Researcher: The target is a metal-dependent hydrolase from Clostridium, with this sequence: MCKILTIPCGNVNCYLLDCDSFAILIDTAREKYRDYLIKKLEGYNITLIILTHGHIDQIGNTAFLSKHFNAKVAMHSDDYKLSKNNSIHNIYVNSFLGNFLRFTSLKALKKVTTENFEPDIFFSDGDSLNKFGLDATIIHIPGHTKGSIGVLLNNNELIVGDTFMNVIYPTEALIVEDIDMLRKSVLKVSLLNIRLLYPGHGKEITSIKVTL

The starting minibinder is: SRYDRLRAIFRALAQDLADEMRQAYLEEVAPIRAAGGKDVAEEVRAATREYQALKVEHKRAAQEFLDELDEEERQ

Predicted complex (target, then binder):
Amino acid sequence: MCKILTIPCGNVNCYLLDCDSFAILIDTAREKYRDYLIKKLEGYNITLIILTHGHIDQIGNTAFLSKHFNAKVAMHSDDYKLSKNNSIHNIYVNSFLGNFLRFTSLKALKKVTTENFEPDIFFSDGDSLNKFGLDATIIHIPGHTKGSIGVLLNNNELIVGDTFMNVIYPTEALIVEDIDMLRKSVLKVSLLNIRLLYPGHGKEITSIKVTL
Amino acid sequence: SRYDRLRAIFRALAQDLADEMRQAYLEEVAPIRAAGGKDVAEEVRAATREYQALKVEHKRAAQEFLDELDEEERQ
Repeated sequence: MCKILTIPCGNVNCYLLDCDSFAILIDTAREKYRDYLIKKLEGYNITLIILTHGHIDQIGNTAFLSKHFNAKVAMHSDDYKLSKNNSIHNIYVNSFLGNFLRFTSLKALKKVTTENFEPDIFFSDGDSLNKFGLDATIIHIPGHTKGSIGVLLNNNELIVGDTFMNVIYPTEALIVEDIDMLRKSVLKVSLLNIRLLYPGHGKEITSIKVTL
Repeated sequence: SRYDRLRAIFRALAQDLADEMRQAYLEEVAPIRAAGGKDVAEEVRAATREYQALKVEHKRAAQEFLDELDEEERQ
């Protein structure tokens, strides 16, 4: 059974699934956390990197780490274009906290360049991770981005990316590409009887409140 | 109180992000000054105006969220 290790990179989390003889990394943070990530990840045989979505907070070290570990890269195809240029992202914000985060995120994005990478694998909703040695399922949960995915573990724990956040307190995505898709995804997750959510921002979430 | 704790967490986050904005600004202008091109003064002034505008908006957006928390507490 794989262990989930949370690797906080500032406010953004990467997750390492430690499966003894191999490991799977979920998200790669921004470039400024590269040295910290390398230190935390050394000694693991990382065979797969899963990107929950195509924002710079998730992809920033993907090109480097995939080469460093000789790991395959996987994501949803609907975020492929976003992974090449974050400025094409349309943003809806419907809260004071979201508006606050939008201003600081936009400033940070102007200065970030990320090394290009090509995904080896495009996941779809319902794809099994059994061929990678993990008893888990990919779920497509668009709204924060079009290609947002989660990793549903066999114990009803969900690595959920930014469809849910815990920046100050648990919320649905504060920055939203498509609100109608987000509403459907939030409902989908709420119906999965998830016992623990691992968000892209902040601490694990034990209770989901649907507000959309 | 719960709201006192939320305000404290938020103020710490807002300060950390303000510090990141300042650091990003300093990292932007340092190479401009070092390059010493003929437009260096105007490039630094443009970067400074942008940073100062973002700093004002950051403070305003932060205060708006704190006001929302205060309103929530009164209810």

Modeller: All structures and binding effects here are computed predictions, not laboratory measurements.

Researcher: What would you expect the binder edits E28R+E68L to do to binding strength?

Modeller: Probably weaken it greatly. In the starting design, binder Glu28 forms a salt bridge with target Lys111, and binder Glu68 lies against target Phe96. The variant has no reliable bound structure. Arginine could repel the lysine, but its effect can't be separated from the leucine's.

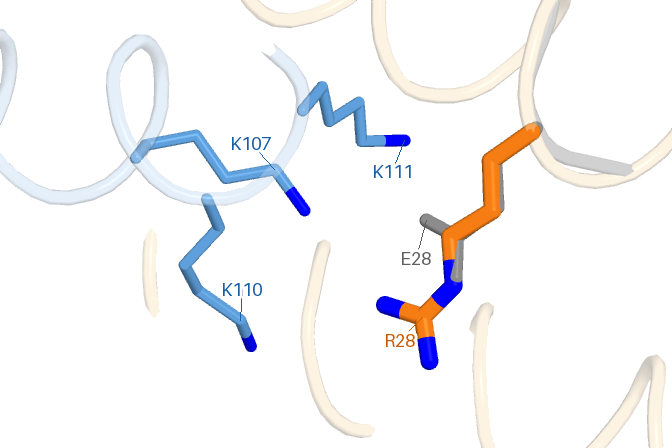
E28R overlaid on the earlier pose near target Lys107, Lys110 and Lys111, with the old side chain gray, the new one orange and target residues blue. These views use one predicted model apiece and draw its polar contacts as dashes; only those that persist from model to model count as bonds in the text.

Researcher: Is L13E+M21L expected to enhance or reduce affinity?

Modeller: It is expected to reduce it sharply. Binder Leu13 rests on target Phe100, while binder Met21 only grazes target Lys107. The new side chains can't be placed with confidence. Burying a carboxylate beside an aromatic ring is a plausible cost, since it gives up water without gaining a charged partner.

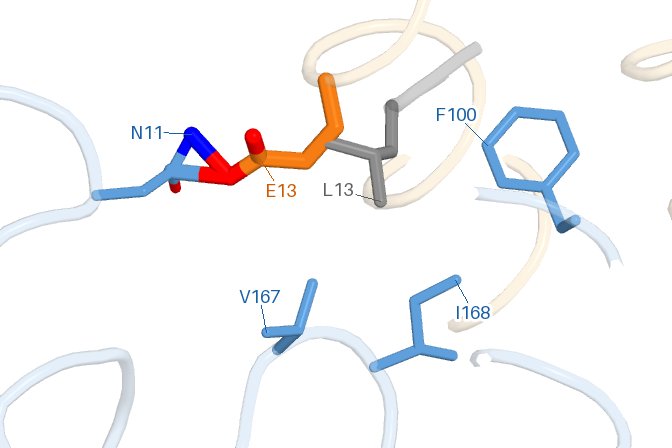
L13E among target Asn11, Phe100, Val167 and Ile168.

Researcher: Does M21S+Y25Q+H58L retain, exceed or fall short of the binding of the running best?

Modeller: It is predicted to fall far short. Binder His58 sits against target Phe100, whereas binder Met21 and Tyr25 have little or no contact with the target. No dependable complex emerges. Leucine may fit Phe100 less well than a flat ring does, or the other edits may disturb the binder's own packing.

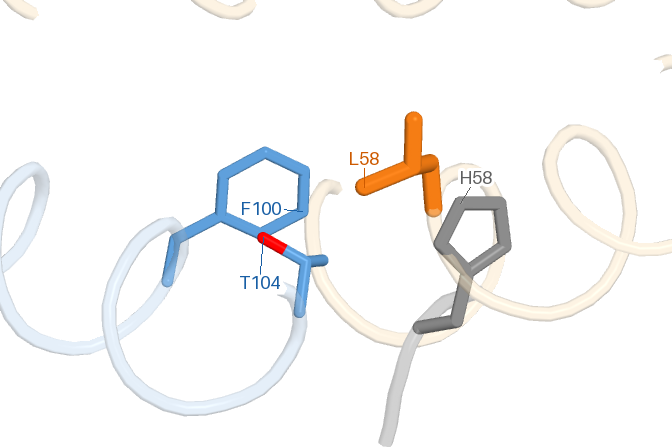
H58L beside target Phe100 and Thr104.

Researcher: What should E20K+E28S+A62L do to binding, if anything?

Modeller: Probably weaken it severely. Binder Glu20 and Glu28 pair with target Lys32 and Lys111, and neither replacement keeps the negative charge. Leucine may also crowd target Phe100 where binder Ala62 fits. These are inferences, since the variant's placement is uncertain.

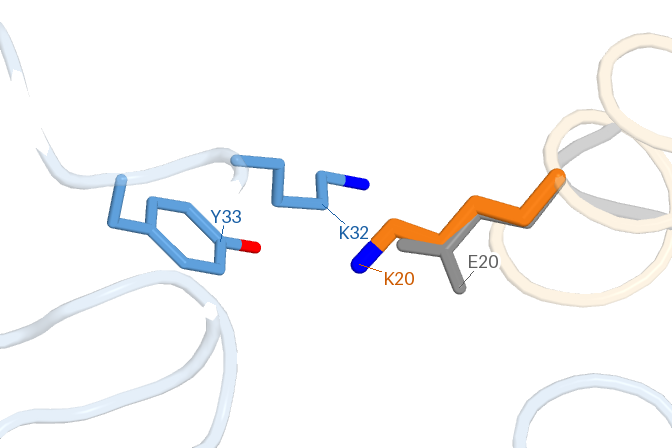
E20K overlaid on the earlier pose near target Lys32 and Tyr33.

Researcher: Would L17S+E50Q+E64F be affinity-enhancing or affinity-reducing?

Modeller: It is expected to be strongly reducing. Binder Leu17 covers target Phe100 and Thr104, binder Glu50 pairs with target Lys110, and binder Glu64 touches target Phe96. Serine brings a hydroxyl to a largely nonpolar spot and glutamine removes a charge, but there is no trustworthy structure to show what matters.

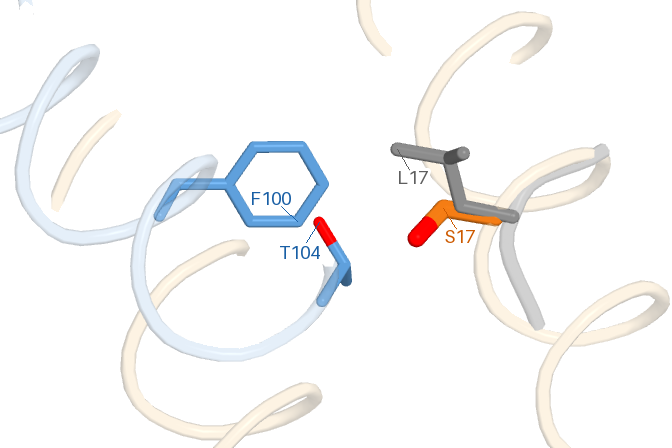
L17S overlaid on the earlier pose beside target Phe100 and Thr104.

Researcher: Does L17F alone match, exceed or fall short of the running best?

Modeller: Its predicted binding falls short. Phenylalanine is hydrophobic like the leucine it replaces, yet the binder no longer docks convincingly. I infer that the space by target Phe100 and Thr104 is poorly suited to a bulky, rigid ring.

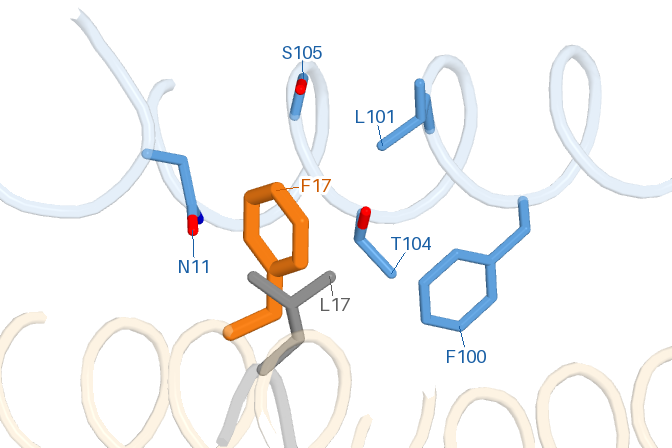
L17F among target Asn11, Phe100, Leu101, Thr104 and Ser105.

Researcher: How would you expect Y25V+E28D to affect binding?

Modeller: It probably weakens it. Binder Tyr25 has no consistent target partner, but valine is a poor helix former. Aspartate keeps the charge that binder Glu28 offers target Lys111, with less reach. The new contacts are uncertain, and neither edit can be blamed alone.

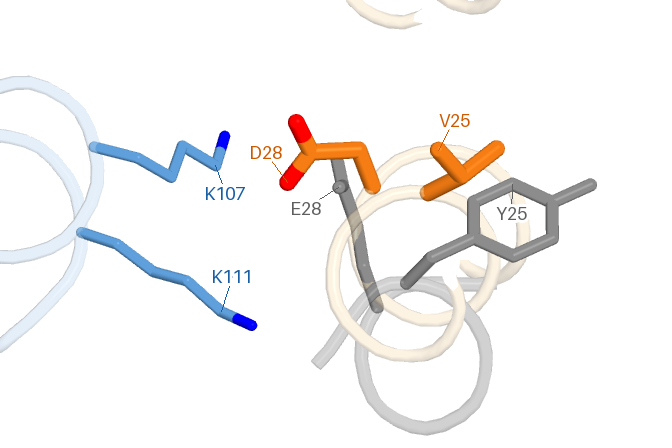
Y25V+E28D near target Lys107 and Lys111.

Researcher: Should L17T+E72R raise or lower affinity?

Modeller: It is expected to lower it greatly. Binder Glu72 makes no lasting target contact, which draws suspicion to binder Leu17, against target Phe100 and Thr104. Threonine is more polar and less comfortable in a helix. With paired edits and no reliable complex, that explanation is tentative.

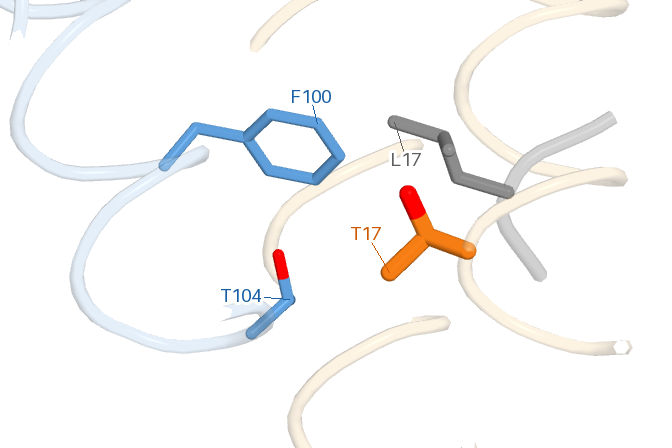
L17T beside target Phe100 and Thr104.

Researcher: Does A14T+E20S keep, surpass or trail the binding of the running best?

Modeller: It trails far behind in the prediction, so the starting design remains the running best. Threonine adds bulk where binder Ala14 meets target Phe100, and serine can't replace the salt bridge from binder Glu20 to target Lys32. Either could explain why the variant finds no clear placement.

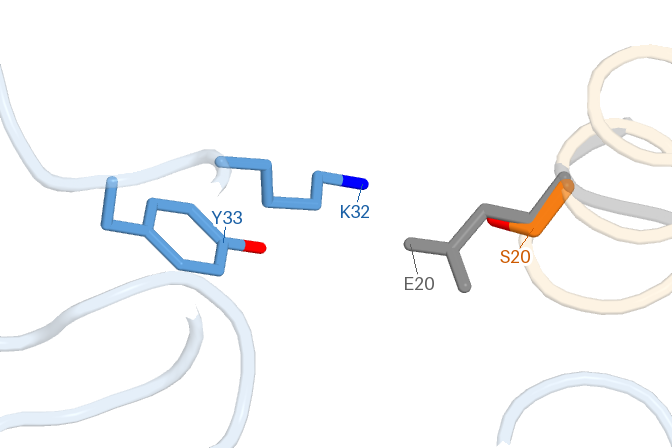
E20S overlaid on the earlier pose near target Lys32 and Tyr33.

Researcher: What would A24N+L54D do to the strength of binding?

Modeller: Probably strengthen it, and both edits enter the running best. Binder Leu54 merely leans on target Lys107, while Asp54 keeps that contact and adds a salt bridge. That is the likeliest reason, though the edits aren't tested apart. Binder position 24 has no consistent target contact before or after. Elsewhere, binder Ala14 eases away from target Phe100, and binder Ala61 from target Phe103.

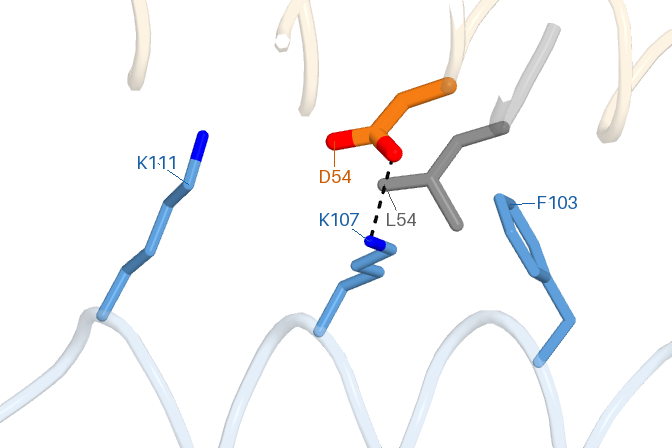
L54D with target Phe103, Lys107 and Lys111.

Researcher: On that background, is F10L expected to enhance or reduce affinity?

Modeller: It is expected to reduce it drastically. Binder Phe10 spans target Leu97, Phe100 and Ile168, linking a helix to a loop. With leucine, no convincing complex forms. This single edit suggests that the site needs the ring's size and shape as well as its hydrophobicity.

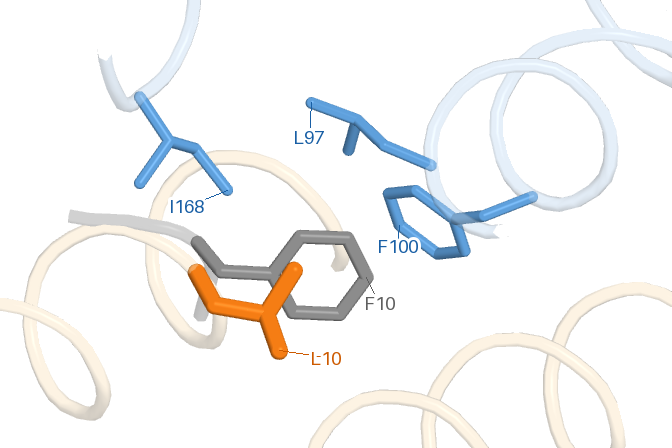
F10L among target Leu97, Phe100 and Ile168.

Researcher: Does A14G+E57D retain, exceed or fall short of the running best's binding?

Modeller: It is predicted to fall far short. Binder Ala14 now only brushes target Phe100, but glycine tends to destabilize helices. Binder Glu57 lies along target Phe103, and aspartate offers less carbon chain for that contact. The bound arrangement is too uncertain to choose between these explanations.

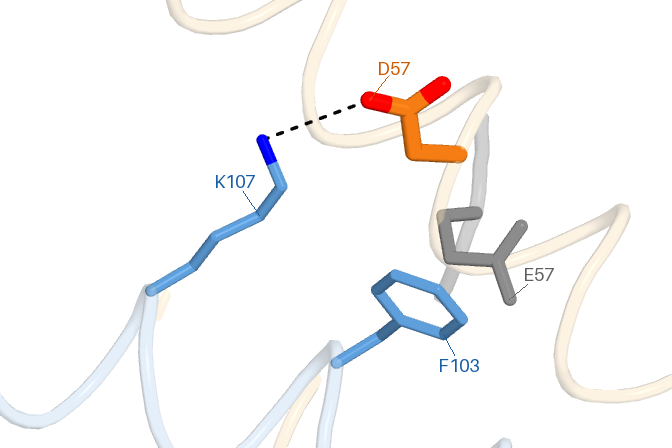
E57D beside target Phe103 and Lys107.

Researcher: What effect on binding would you expect from N24E+A62I+E68V?

Modeller: Probably a large weakening. Binder Asn24 has no regular target partner, while binder Ala62 meets target Phe100 and binder Glu68 meets target Phe96. Isoleucine may overfill the alanine's space, and both it and valine branch near the backbone, which can strain a helix. No reliable structure confirms this.

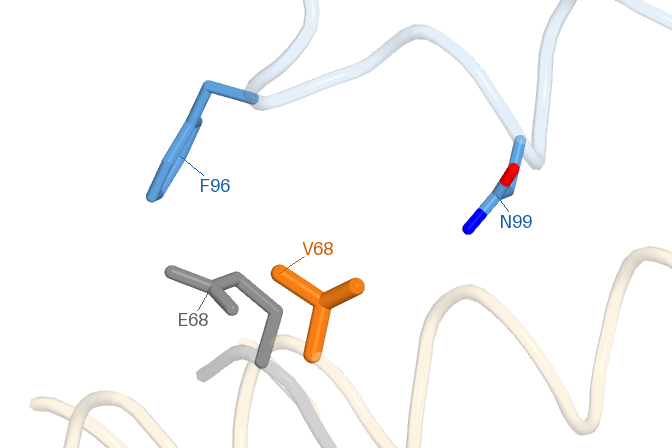
E68V near target Phe96 and Asn99.

Researcher: Is A61L likely to be affinity-enhancing or affinity-reducing?

Modeller: It is expected to be strongly enhancing, and it joins the running best. Binder Ala61 reaches only target Phe100, whereas Leu61 engages both Phe100 and Phe103. Binder Ala14 also settles back against Phe100. Leucine suits a helix and seems to bury aromatic surface that alanine leaves uncovered.

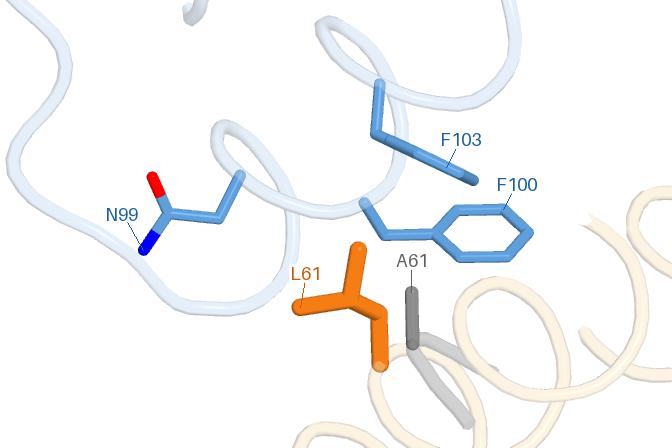
A61L with target Asn99, Phe100 and Phe103.

Researcher: Does I9K+L17A+E28D match, exceed or fall short of that design?

Modeller: Its predicted binding exceeds it, so all three edits carry forward. Binder Lys9 keeps the isoleucine's contact with target Ile168 and adds a hydrogen bond to its backbone. Binder Ala17 gives up target Phe100 but still touches Thr104. Binder Asp28 preserves the salt bridge to target Lys111, though not the packing, which binder Asn24 now supplies. The hydrogen bond may drive the gain, but no variant isolates it. E28D also appears in the weaker Y25V+E28D, so its own value is unclear.

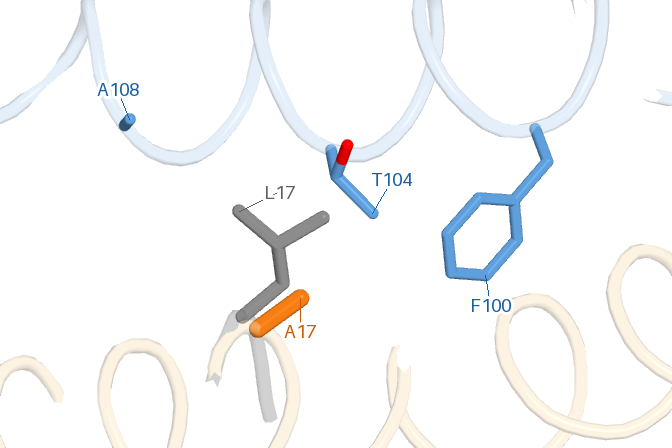
L17A near target Phe100, Thr104 and Ala108.

Researcher: What would you expect E20D+N24L+F65Y to do to binding?

Modeller: Probably weaken it. In the running best, binder Glu20 pairs with target Arg30 and Lys32, but the shorter Asp20 reaches only Lys32. Binder Phe65 contacts target Phe96, Leu97, Ile168 and Tyr169, while Tyr65 loses the last two, perhaps because its hydroxyl shifts the ring. Binder Leu24 touches target Lys111 as asparagine does. Binder Glu50 also loses its salt bridge to target Lys110, and binder Leu61 its contact with target Asn99, so the cost may be shared.

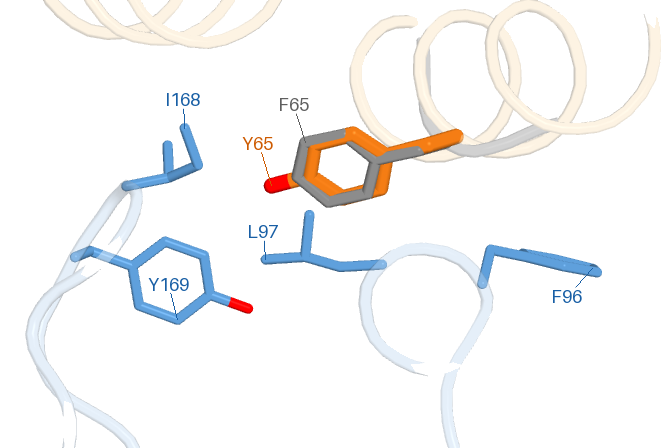
F65Y among target Phe96, Leu97, Ile168 and Tyr169.

Researcher: Is F10E+L61A expected to raise or lower affinity?

Modeller: It is expected to lower it steeply. Glutamate puts a charge where binder Phe10 meets the nonpolar target Leu97, Phe100 and Ile168. Alanine removes the bulk of binder Leu61 from target Asn99, Phe100 and Phe103. No credible complex remains, and the earlier single edits at these positions suggest that both changes hurt.

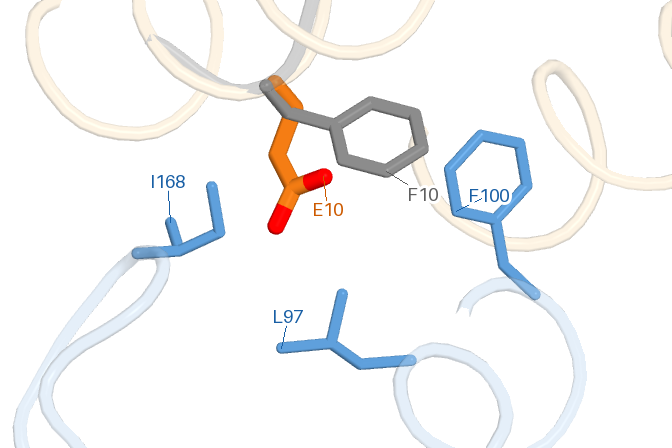
F10E overlaid on the earlier pose among target Leu97, Phe100 and Ile168.

Researcher: Which design is best overall?

Modeller: The one carrying I9K+L17A+A24N+E28D+L54D+A61L, which is predicted to bind far better than the start and has a confidently modelled interface.

Its sequence is: SRYDRLRAKFRALAQDAADEMRQNYLEDVAPIRAAGGKDVAEEVRAATREYQADKVEHKRLAQEFLDELDEEERQ

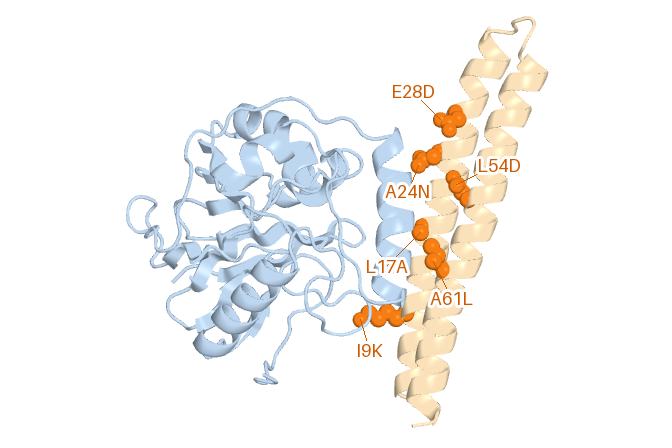
The whole final complex, with the target pale blue, the binder pale orange and side chains that differ from the start as orange spheres.

Researcher: What does this target want from a binder?

Modeller: The predictions favor two helices covering a hydrophobic patch formed by target Phe96, Leu97, Phe100 and Phe103, together with loop residues Ile168 and Tyr169. The clearest evidence, from single edits, supports phenylalanine at binder position 10 and leucine at 61. Binder Phe65 also spans helix and loop, and binder Lys9 hydrogen-bonds to the loop backbone. The best design has small alanines at 14, 17 and 62, while its His58, Glu57, Glu64 and Glu68 lie against the target's aromatic rings.

Around that patch, the predictions favor acidic side chains facing the target's positive ones: binder Glu20 with target Arg30 and Lys32, and binder Asp28, Glu50 and Asp54 with target Lys111, Lys110 and Lys107, respectively.

They disfavor shrinking binder Phe10 or Leu61, or putting phenylalanine at 17. Less certainly, because the edits come in groups, they disfavor acids at binder positions 10 and 13, hydroxyl groups at 17 and 65, glycine or threonine at 14, bulk at 62, and removing or reversing the charges that form the salt bridges.